Side-chain variation in a nanobody directed at an archaeal HTH bat-type domain-containing protein

The starting design was a nanobody that laid its CDR3 loop alongside a strand of its target, an archaeal HTH bat-type domain-containing protein, while CDR2 covered a neighbouring hydrophobic patch. All structures and outcomes described here were computed, and none was tested experimentally.

Target sequence: MDYTFLVWDVVRMLGSMAGQPHIVMVLVRNSTCKVVELLASKKIEGIFRNVRVGETVSSHLIQLSGRLELSEVNRLGLEAYLIGRSFLWVDAPSCKACKILSRTPAIPRSIIYLKGVGVVFSFLTPGQIATKKIIAMLRDAGLDVEVLNKTVLDLKRMLTRRQTEVLLAAVEMNYFNEPRQVSLADIAERLGLAKSTISRHLRAAMKKLAIDQSLRPIG

Starting nanobody: EVQLVESGGGVVQPGGSLRLSCAASGFTSSSYNNYWYRQAAGIERELIASIFWNGVKIYADSVKGRFTISRDNSENTMYLQMNSLRAEDTGLYYCVKQPYGRFFQIIVVGFGHWGQGTLVTVSS

Predicted structure:
């Protein structure tokens, strides 16, 4: 067997789609989430703030729209904890689609549960080859997968690592609050960078966010 | 403060058509997912059509090819075009409008604001 030709064919395929990540949106018709089903059956409303997907157990942090009593939490039949008055932590078995995605380079963007239809997953992939492999893995596991949308992610519109770090520091230090108690120099000192560097990164970050917001549909 | 008002329901013969409208008020400038549900007597509400913030549409198998969800350019009004109506399409039809943010989200559909519904009756 000519190993060199097989390797070159794979490299050529990767090269044709390399350089740009994809945003992929799929519908999985025979997938559901036990946490979602349980919350829906109890008419408990909330927004999932964080999910840690494990191979067997996934952890969910849910911001509740209303309040739950401790007795209601105990009746969920899952390992669950109230945190303060408005957050619920739930551990539950990982769904098949989530298990598979956790084993891939897919970065989740949204999970939308459509009762009676299925689950819509939106995720980021490094490119077309990875996208095809992820979809194949889902289908090989017996999932009914329909690709709804694929688009190329424009990396120039994303914040860089440094831009993100500067923006988050500004937020954490209340730079954007009234009254302002923090200067650009203070942020620069915290991050170990020159003030001009902080100003440049913050300006670039704000420009990218303003452009992105200007392109949003009006609701 | 968000209000949704469905309209366009009525009595129609099998094979006929209706166009439902959902007028929305009290909304902020945001991206939204939009949905239609229906409920026949004695049955749980059924999600029948979805249109996402990016224009992607999903339909329940029971209505695929016969129903079309759409919205106007301002996204203030959503529509459901129902063609080739059948007796089993009889029910109370609801619209739902759900905010969608640009950050990571897990969304459970059906936890939004509901209108009063508009009745569709398909009978001979």
């Amino acid at each position: 067997m000519d190993y060199t030709f097989l390797v070159w064919d794979v490299v050529r395929m990767l090269g044709s789609m390399a350089g740009q990540p994809h945003i992929v949106m799929v519908l999985v018709r025979n997938s559901t989430c036990k946490v979602v089903e349980l919350l829906a059956s109890k008419k408990i409303e909330g927004i999932f703030r964080n999910v840690r997907v494990g191979e067997t157990v996934s952890s969910h942090l849910i911001q509740l729209s209303g309040r739950l009593e401790l007795s209601e939490v105990n009746r969920l039949g899952l390992e669950a904890y109230l945190i303060g008055r408005s957050f619920l932590w739930v551990d539950a078995p990982s769904c098949k689609a989530c298990k598979i995605l956790s084993r891939t380079p897919a970065i989740p963007r949204s999970i939308i549960y459509l009762k009676g239809v299925g689950v819509v997953f939106s995720f980021l992939t490094p490119g077309q080859i990875a996208t095809k492999k992820i979809i194949a893995m889902l289908r090989d596991a017996g999932l009914d997968v329909e690709v709804l949308n694929k688009t190329v992610l424009d990396l120039k519109r994303m914040l860089t690592r440094r831009q993100t770090e500067v923006l988050l520091a500004a937020v954490e230090m209340n730079y954007f609050n009234e009254p302002r108690q923090v200067s650009l120099a203070d942020i620069a000192e915290r991050l170990g960078l020159a003030k001009s560097t902080i100003s440049r990164h913050l300006r670039a970050a704000m420009k990218k966010l303003a452009i992105d917001q200007s392109l949003r549909p009006i609701g | 403060e968000v209000q949704l008002v469905e309209s366009g329901g009525g009595v129609v013969q099998p094979g006929g058509s209706l166009r439902l409208s959902c007028a929305a008020s009290g909304f902020t400038s945001s991206s939204y997912n939009n949905y239609w549900y229906r409920q026949a007597a004695g049955i749980e509400r059924e999600l029948i059509a979805s249109i996402f913030w990016n224009g992607v549409k999903i339909y329940a198998d029971s209505v695929k090819g016969r129903f079309t969800i759409s919205r106007d350019n301002s996204e203030n009004t959503m529509y459901l075009q129902m063609n080739s109506l059948r007796a089993e399409d009889t029910g109370l039809y609801y619209c739902v409008k759900q905010p969608y943010g640009r950050f990571f989200q897990i969304i459970v559909v059906g936890f939004g604001h509901w209108g009063q519904g508009t009745l569709v009756t398909v009978s001979s």

Residues are numbered sequentially along each chain, without an antibody scheme. Binder Gln105, Ile107 and Val109 formed backbone hydrogen bonds with target Arg109, Ile111 and Tyr113. CDR2 rested on target Met25, Ile112, Leu114 and Leu148, and binder Glu44 made a salt bridge with target Lys115.

Step 1. The binder received threonine in place of Ser29, asparagine in place of Ser30, aspartate in place of Phe104 and proline in place of Phe111. The serines had made little or no contact, whereas Phe104 lay against target Pro108 and Arg109, and Phe111 against target Glu45. The variant's predicted grip was looser than before, so the starting design remained the parent sequence. It could not be placed reliably on the target. Losing two aromatic contacts may have mattered, but no mutation was isolated.

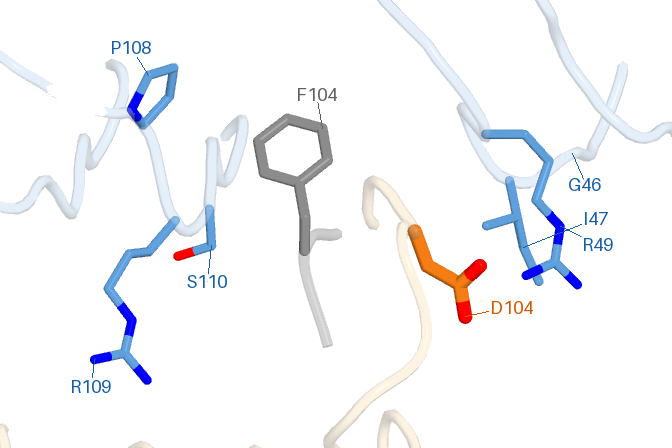
Aspartate (orange) in place of Phe104 (gray), overlaid on the earlier pose, with target Gly46, Ile47, Arg49, Pro108, Arg109 and Ser110 (blue). Only one of the repeated predictions is pictured each time, with dashes for its possible hydrogen bonds; the text follows the consensus of the predictions, so the two can differ.

Step 2. Histidine was put in place of Ser30, a CDR1 residue that grazed target Arg216. After this mutation, computed affinity was about the same, and the parent sequence was kept. Histidine only brushed target Leu215 and Pro217, suggesting a peripheral position, although binder Trp53 lost contact with target Met25.

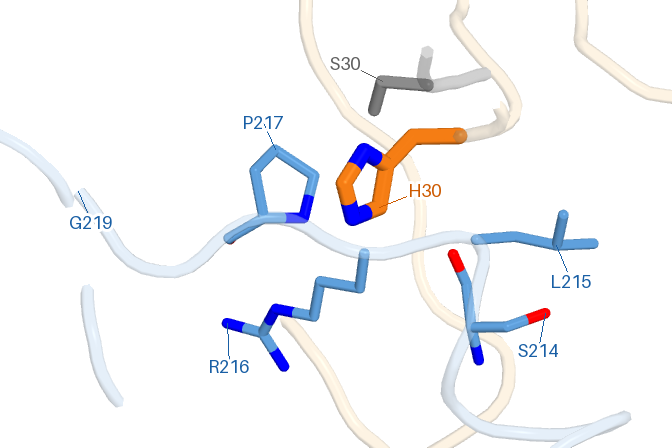
Histidine in place of Ser30, with target Leu215, Arg216 and Pro217.

Step 3. Serine went in place of Tyr32, a CDR1 residue without a stable target partner. Swapped into the parent sequence, it did not appreciably alter modelled binding and was not retained. Serine likewise found no partner, which probably explained the tolerance; elsewhere, binder Phe111 reached target Leu39.

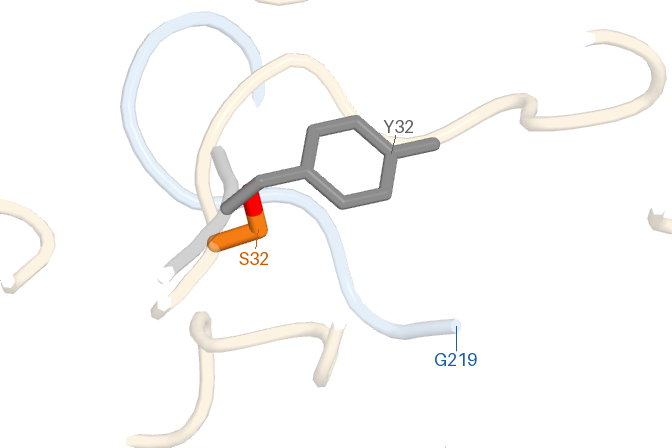
Serine in place of Tyr32, with target Gly219.

Step 4. Histidine was tried in place of Thr28, which also lay in CDR1 and made no lasting contact. The binder carrying it roughly matched the parent sequence in predicted binding and was set aside. Histidine, too, apparently remained outside the interface.

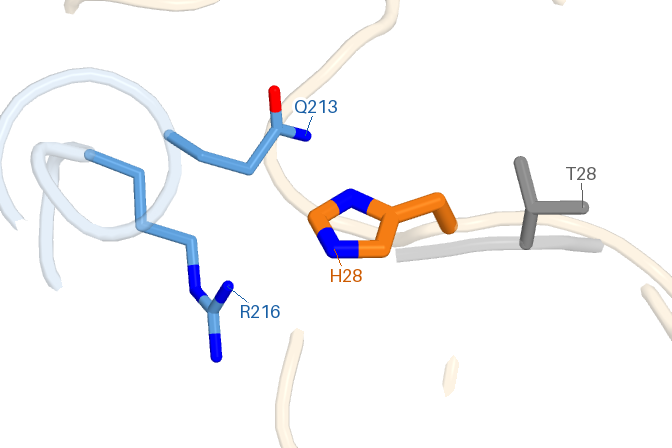
Histidine in place of Thr28, the earlier binder overlaid on the new pose, with target Gln213 and Arg216.

Step 5. Glycine was introduced in place of Phe103, a CDR3 residue that skimmed target Arg109. Owing to this mutation, the modelled interaction was reinforced, and the variant became the parent sequence. Glycine kept the same marginal contact, so contacts did not explain the gain. Its backbone freedom may have helped the loop settle.

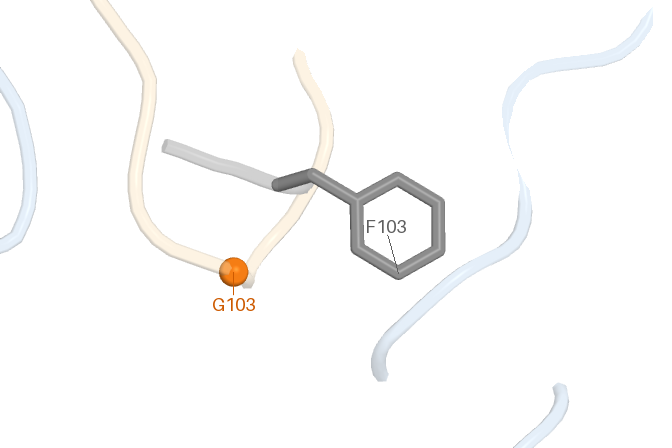
Glycine in place of Phe103, with no target residue near enough to draw.

Step 6. Leucine went in place of Phe52, which projected from CDR2 onto target Met25, Ile112, Leu114 and Val120. Set against the parent sequence, this variant was predicted to bind better and succeeded it. The pose shifted, leaving leucine against Met25 alone. Binder Leu47 reached target Val117, binder Tyr59 made a backbone hydrogen bond to target Arg29, and binder Lys64 paired with target Glu146, although binder Gln105 lost its bond to target Arg109. The smaller hydrophobic residue may have permitted better overall seating.

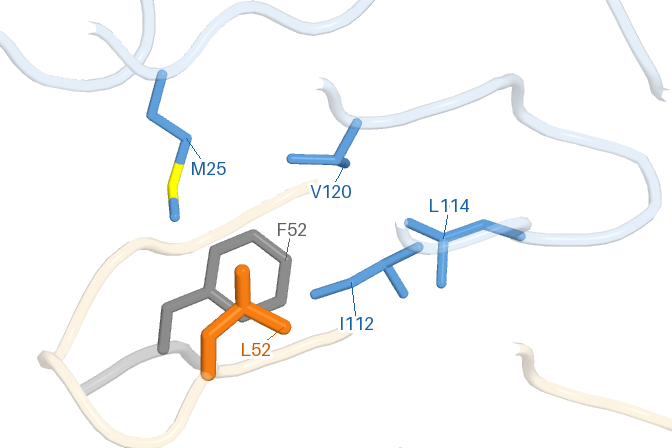
Leucine in place of Phe52, with target Met25, Ile112, Leu114 and Val120.

Step 7. This step combined tryptophan in place of Leu52, isoleucine in place of Lys57, leucine in place of Ile106 and glutamate in place of Val109. Leu52 had contacted target Met25, and Ile106 target Phe48 and Tyr113; Lys57 had no steady partner, and Val109 grazed target Lys115. The predicted grip was neither clearly tighter nor looser, and the parent sequence stood. On the target, tryptophan covered Met25, Ile112, Leu114 and Val120, isoleucine brushed Leu148, leucine met Val36 and Phe48, and glutamate held nothing. Gains and losses may have cancelled.

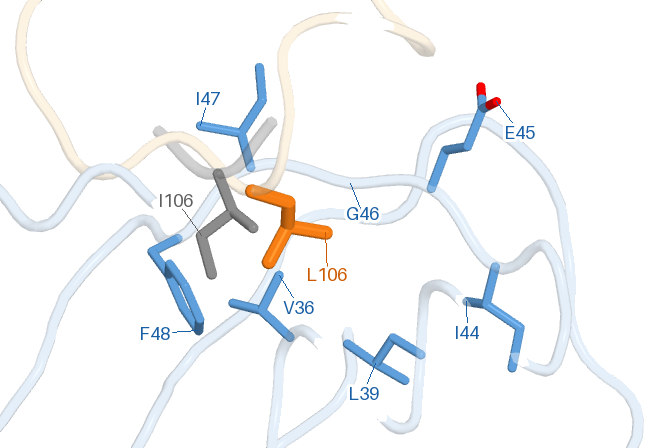
Leucine in place of Ile106, with target Val36, Leu39 and Ile44 through Phe48.

Step 8. The binder received alanine in place of Ser50, methionine in place of Phe104, leucine in place of Ile107 and alanine in place of Val109. Ser50 and Val109 had skimmed target Leu114 and Lys115, respectively. Phe104 had covered target Asn50, Val51 and Pro108 through Ile111, while Ile107 lay on target Ile112 and Leu114 and bonded to Tyr113. After these mutations, predicted affinity was higher, and all four were carried forward. Ala50 had no steady partner, and Met104 rested on target Pro108 and Ile111. Leu107 made backbone hydrogen bonds with target Ile111 and Tyr113, Ala109 with target Tyr113, and binder Gln105 again with target Arg109. Fuller strand pairing plausibly helped, although no single mutation could be credited.

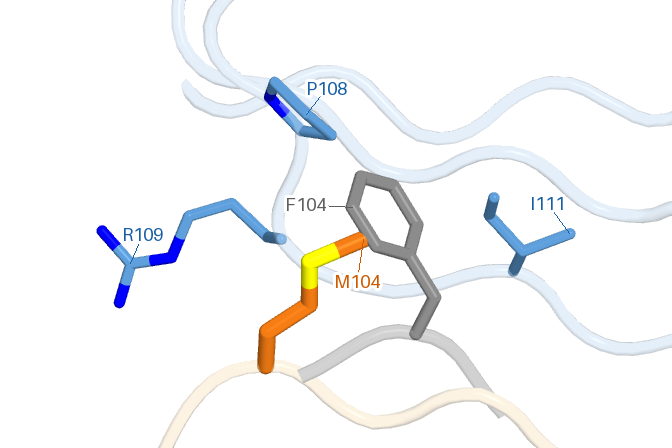
Methionine in place of Phe104, the earlier binder overlaid on the new pose, with target Pro108, Arg109 and Ile111.

Step 9. Lysine went in place of Ala109, which bonded to the backbone of target Tyr113 and lay against target Leu114. Swapped into the parent sequence, it impaired modelled binding and was dropped. Lysine lost both contacts and merely brushed target Glu45, the pose shifted, and binder Gln105 lost its bond to target Arg109. The long, charged side chain probably disturbed the strand pairing.

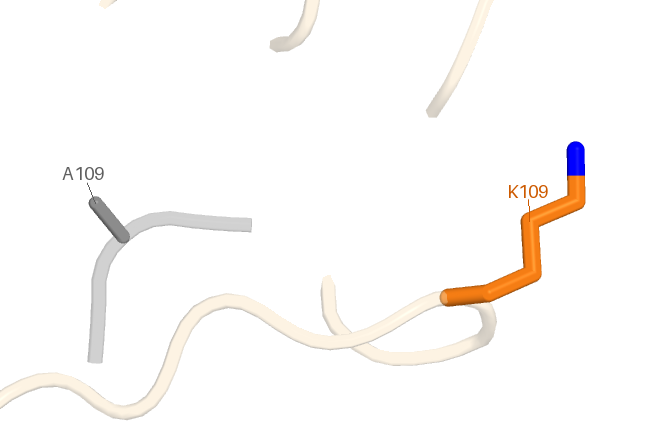
Lysine in place of Ala109, the earlier binder overlaid on the new pose, with no target residue near enough to draw.

Step 10. Valine was tried in place of Ile106, which sat against target Phe48, Asn50 and Val51. The binder carrying it about equalled the parent sequence in predicted binding and was not adopted. Valine kept the contacts with Phe48 and Val51, suggesting that these hydrophobic partners mattered more than Asn50.

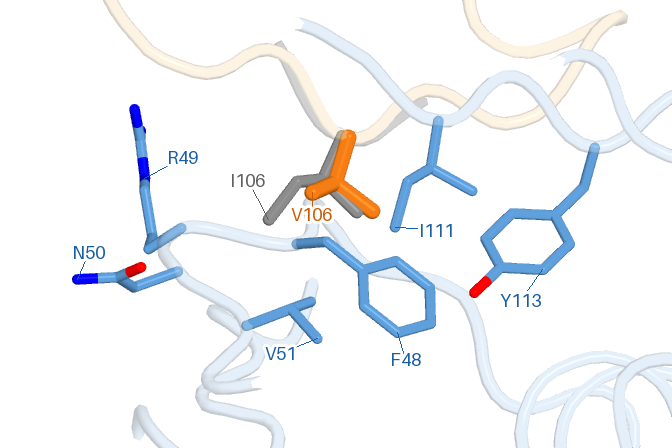
Valine in place of Ile106, with target Phe48, Asn50, Val51, Ile111 and Tyr113.

Step 11. Tyrosine was put in place of Leu52, which now contacted target Met25 and Ile112. With this mutation, the computed interaction was severely undermined, and leucine stayed. Tyrosine touched the same residues, so contacts alone offered little explanation. Since tryptophan had been tolerated alongside other mutations, a hydroxyl on a hydrophobic patch seemed a likelier cause than bulk.

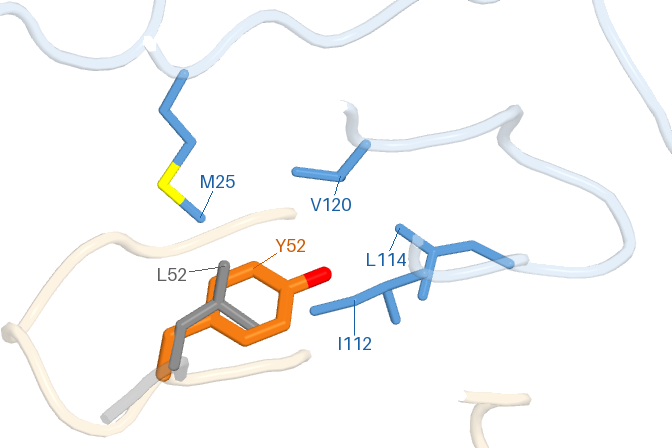
Tyrosine in place of Leu52, with target Met25, Ile112, Leu114 and Val120.

Step 12. Asparagine was put in place of Leu52, over the same target Met25 and Ile112. Set against the parent sequence, the variant fell far short in predicted binding and was discarded. Asparagine only grazed Met25. Although similar to leucine in size, it is polar and presumably suited this nonpolar surface poorly.

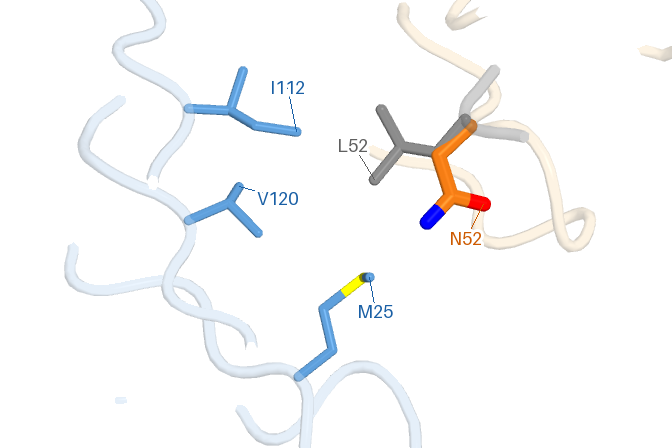
Asparagine in place of Leu52, with target Met25, Ile112 and Val120.

Step 13. Leucine went in place of Phe111, a CDR3 residue lying on target Glu45 and Gly46. The variant's expected grip was essentially unchanged, and phenylalanine was kept. Leucine scarcely reached Gly46, implying that the ring's contacts contributed little.

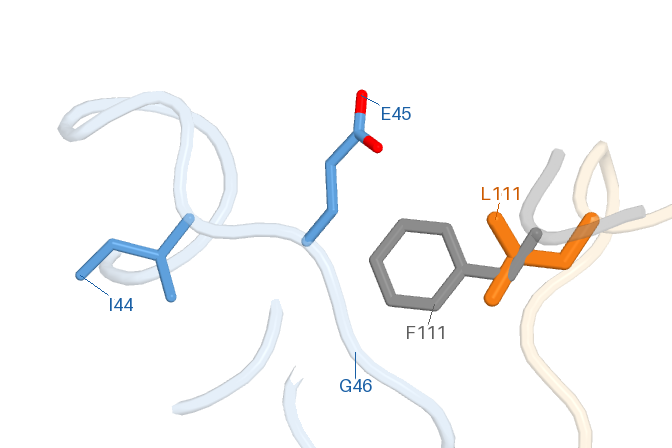
Leucine in place of Phe111, with target Ile44, Glu45 and Gly46.

Step 14. Glutamate was introduced in place of Val56, a CDR2 residue resting on target Met25 and Leu148. After this mutation, predicted affinity was much lower, and valine was retained. In a shifted pose, glutamate touched both residues and target Asn149. Stripping water from a charge beside hydrophobic side chains was probably costly.

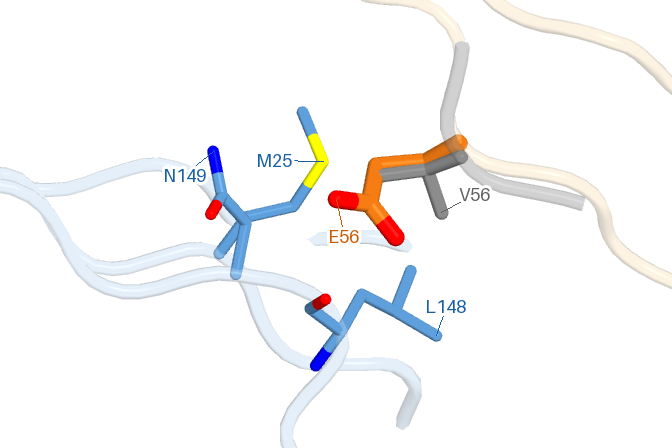
Glutamate in place of Val56, with target Met25, Leu148 and Asn149.

Step 15. Tryptophan was tried in place of Asn33, a CDR1 residue in slight contact with target Ile112. Introduced into the parent sequence, it weakened modelled binding and was rejected. Tryptophan lay against Ile112 and the framework gained contacts, which left the loss unexplained; the large ring may have crowded neighbouring loops.

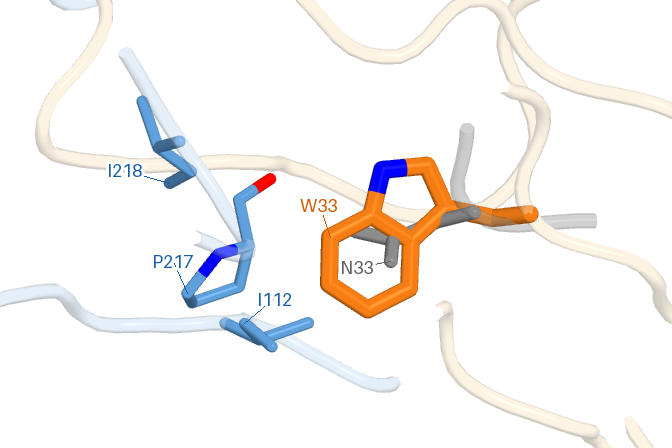
Tryptophan in place of Asn33, with target Ile112, Pro217 and Ile218.

Step 16. Tyrosine went in place of Phe111, which lay on target Glu45 and Gly46. The binder carrying it was predicted to roughly match the parent sequence, which was kept. Tyrosine rested on Gly46, and binder Arg102 gained a salt bridge with target Asp212. The position again appeared tolerant.

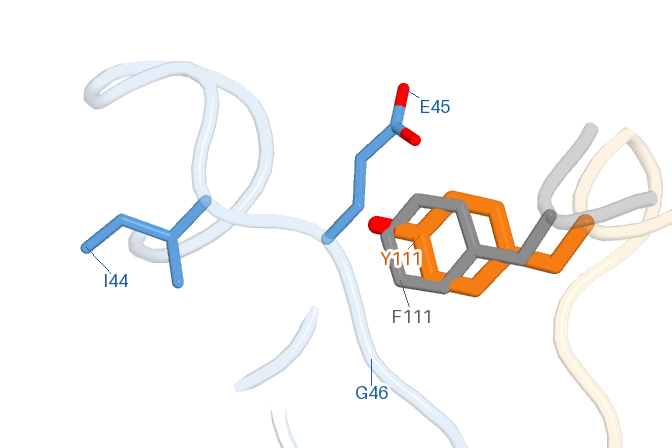
Tyrosine in place of Phe111, with target Ile44, Glu45 and Gly46.

Step 17. Glutamine was put in place of Ser31, a CDR1 residue that brushed target Pro217 and Gly219. The computed interaction was essentially undisturbed, and serine stayed. Glutamine grazed target Gln213, which binder Arg102 now also contacted. Light contacts with this end of the target apparently counted for little.

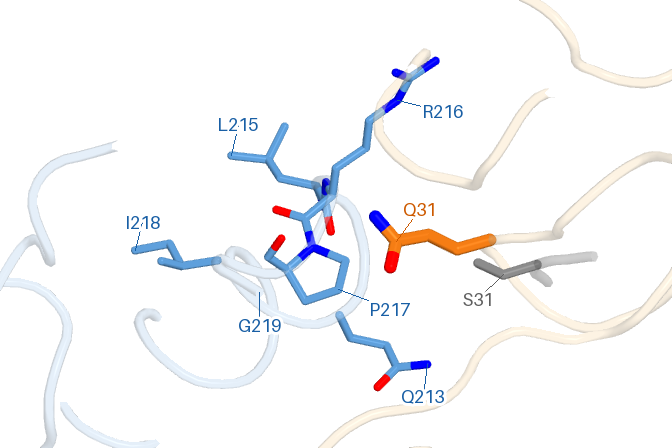
Glutamine in place of Ser31, with target Gln213 and Leu215 through Gly219.

The best design came from step 8 and carried Ala50, Leu52, Gly103, Met104, Leu107 and Ala109. It was predicted to bind far better than the starting design, through a confidently modelled interface.

Final nanobody: EVQLVESGGGVVQPGGSLRLSCAASGFTSSSYNNYWYRQAAGIERELIAAILWNGVKIYADSVKGRFTISRDNSENTMYLQMNSLRAEDTGLYYCVKQPYGRGMQILVAGFGHWGQGTLVTVSS

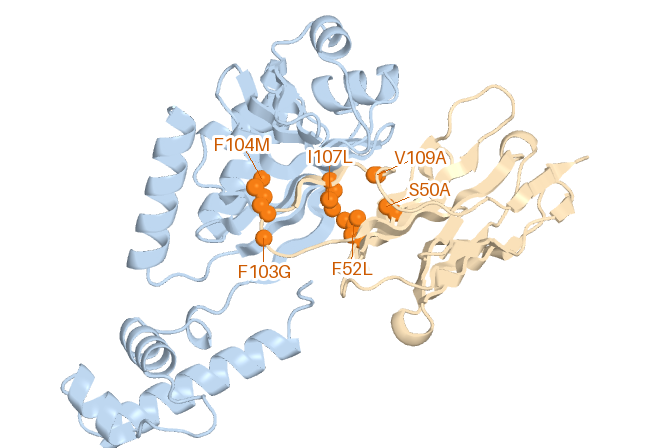
The final complex, with the target pale blue, the binder pale orange and side chains differing from the start as orange spheres.

Overall, the predictions favored a CDR3 whose positions 105, 107 and 109 paired backbone to backbone with the target strand from Arg109 to Tyr113. Around that pairing, they favored glycine at binder position 103 and nonpolar side chains: Met104, Leu107 and Ala109 as a set, with isoleucine or valine at 106 against target Phe48 and Val51. In CDR2, they favored the moderately sized aliphatic Leu52 and Val56 over target Met25, Ile112 and Leu148. They disfavored tyrosine or asparagine at binder position 52, glutamate at 56, lysine at 109 and tryptophan at 33, while the single mutations tried at 28, 30, 31, 32 and 111 made little predicted difference.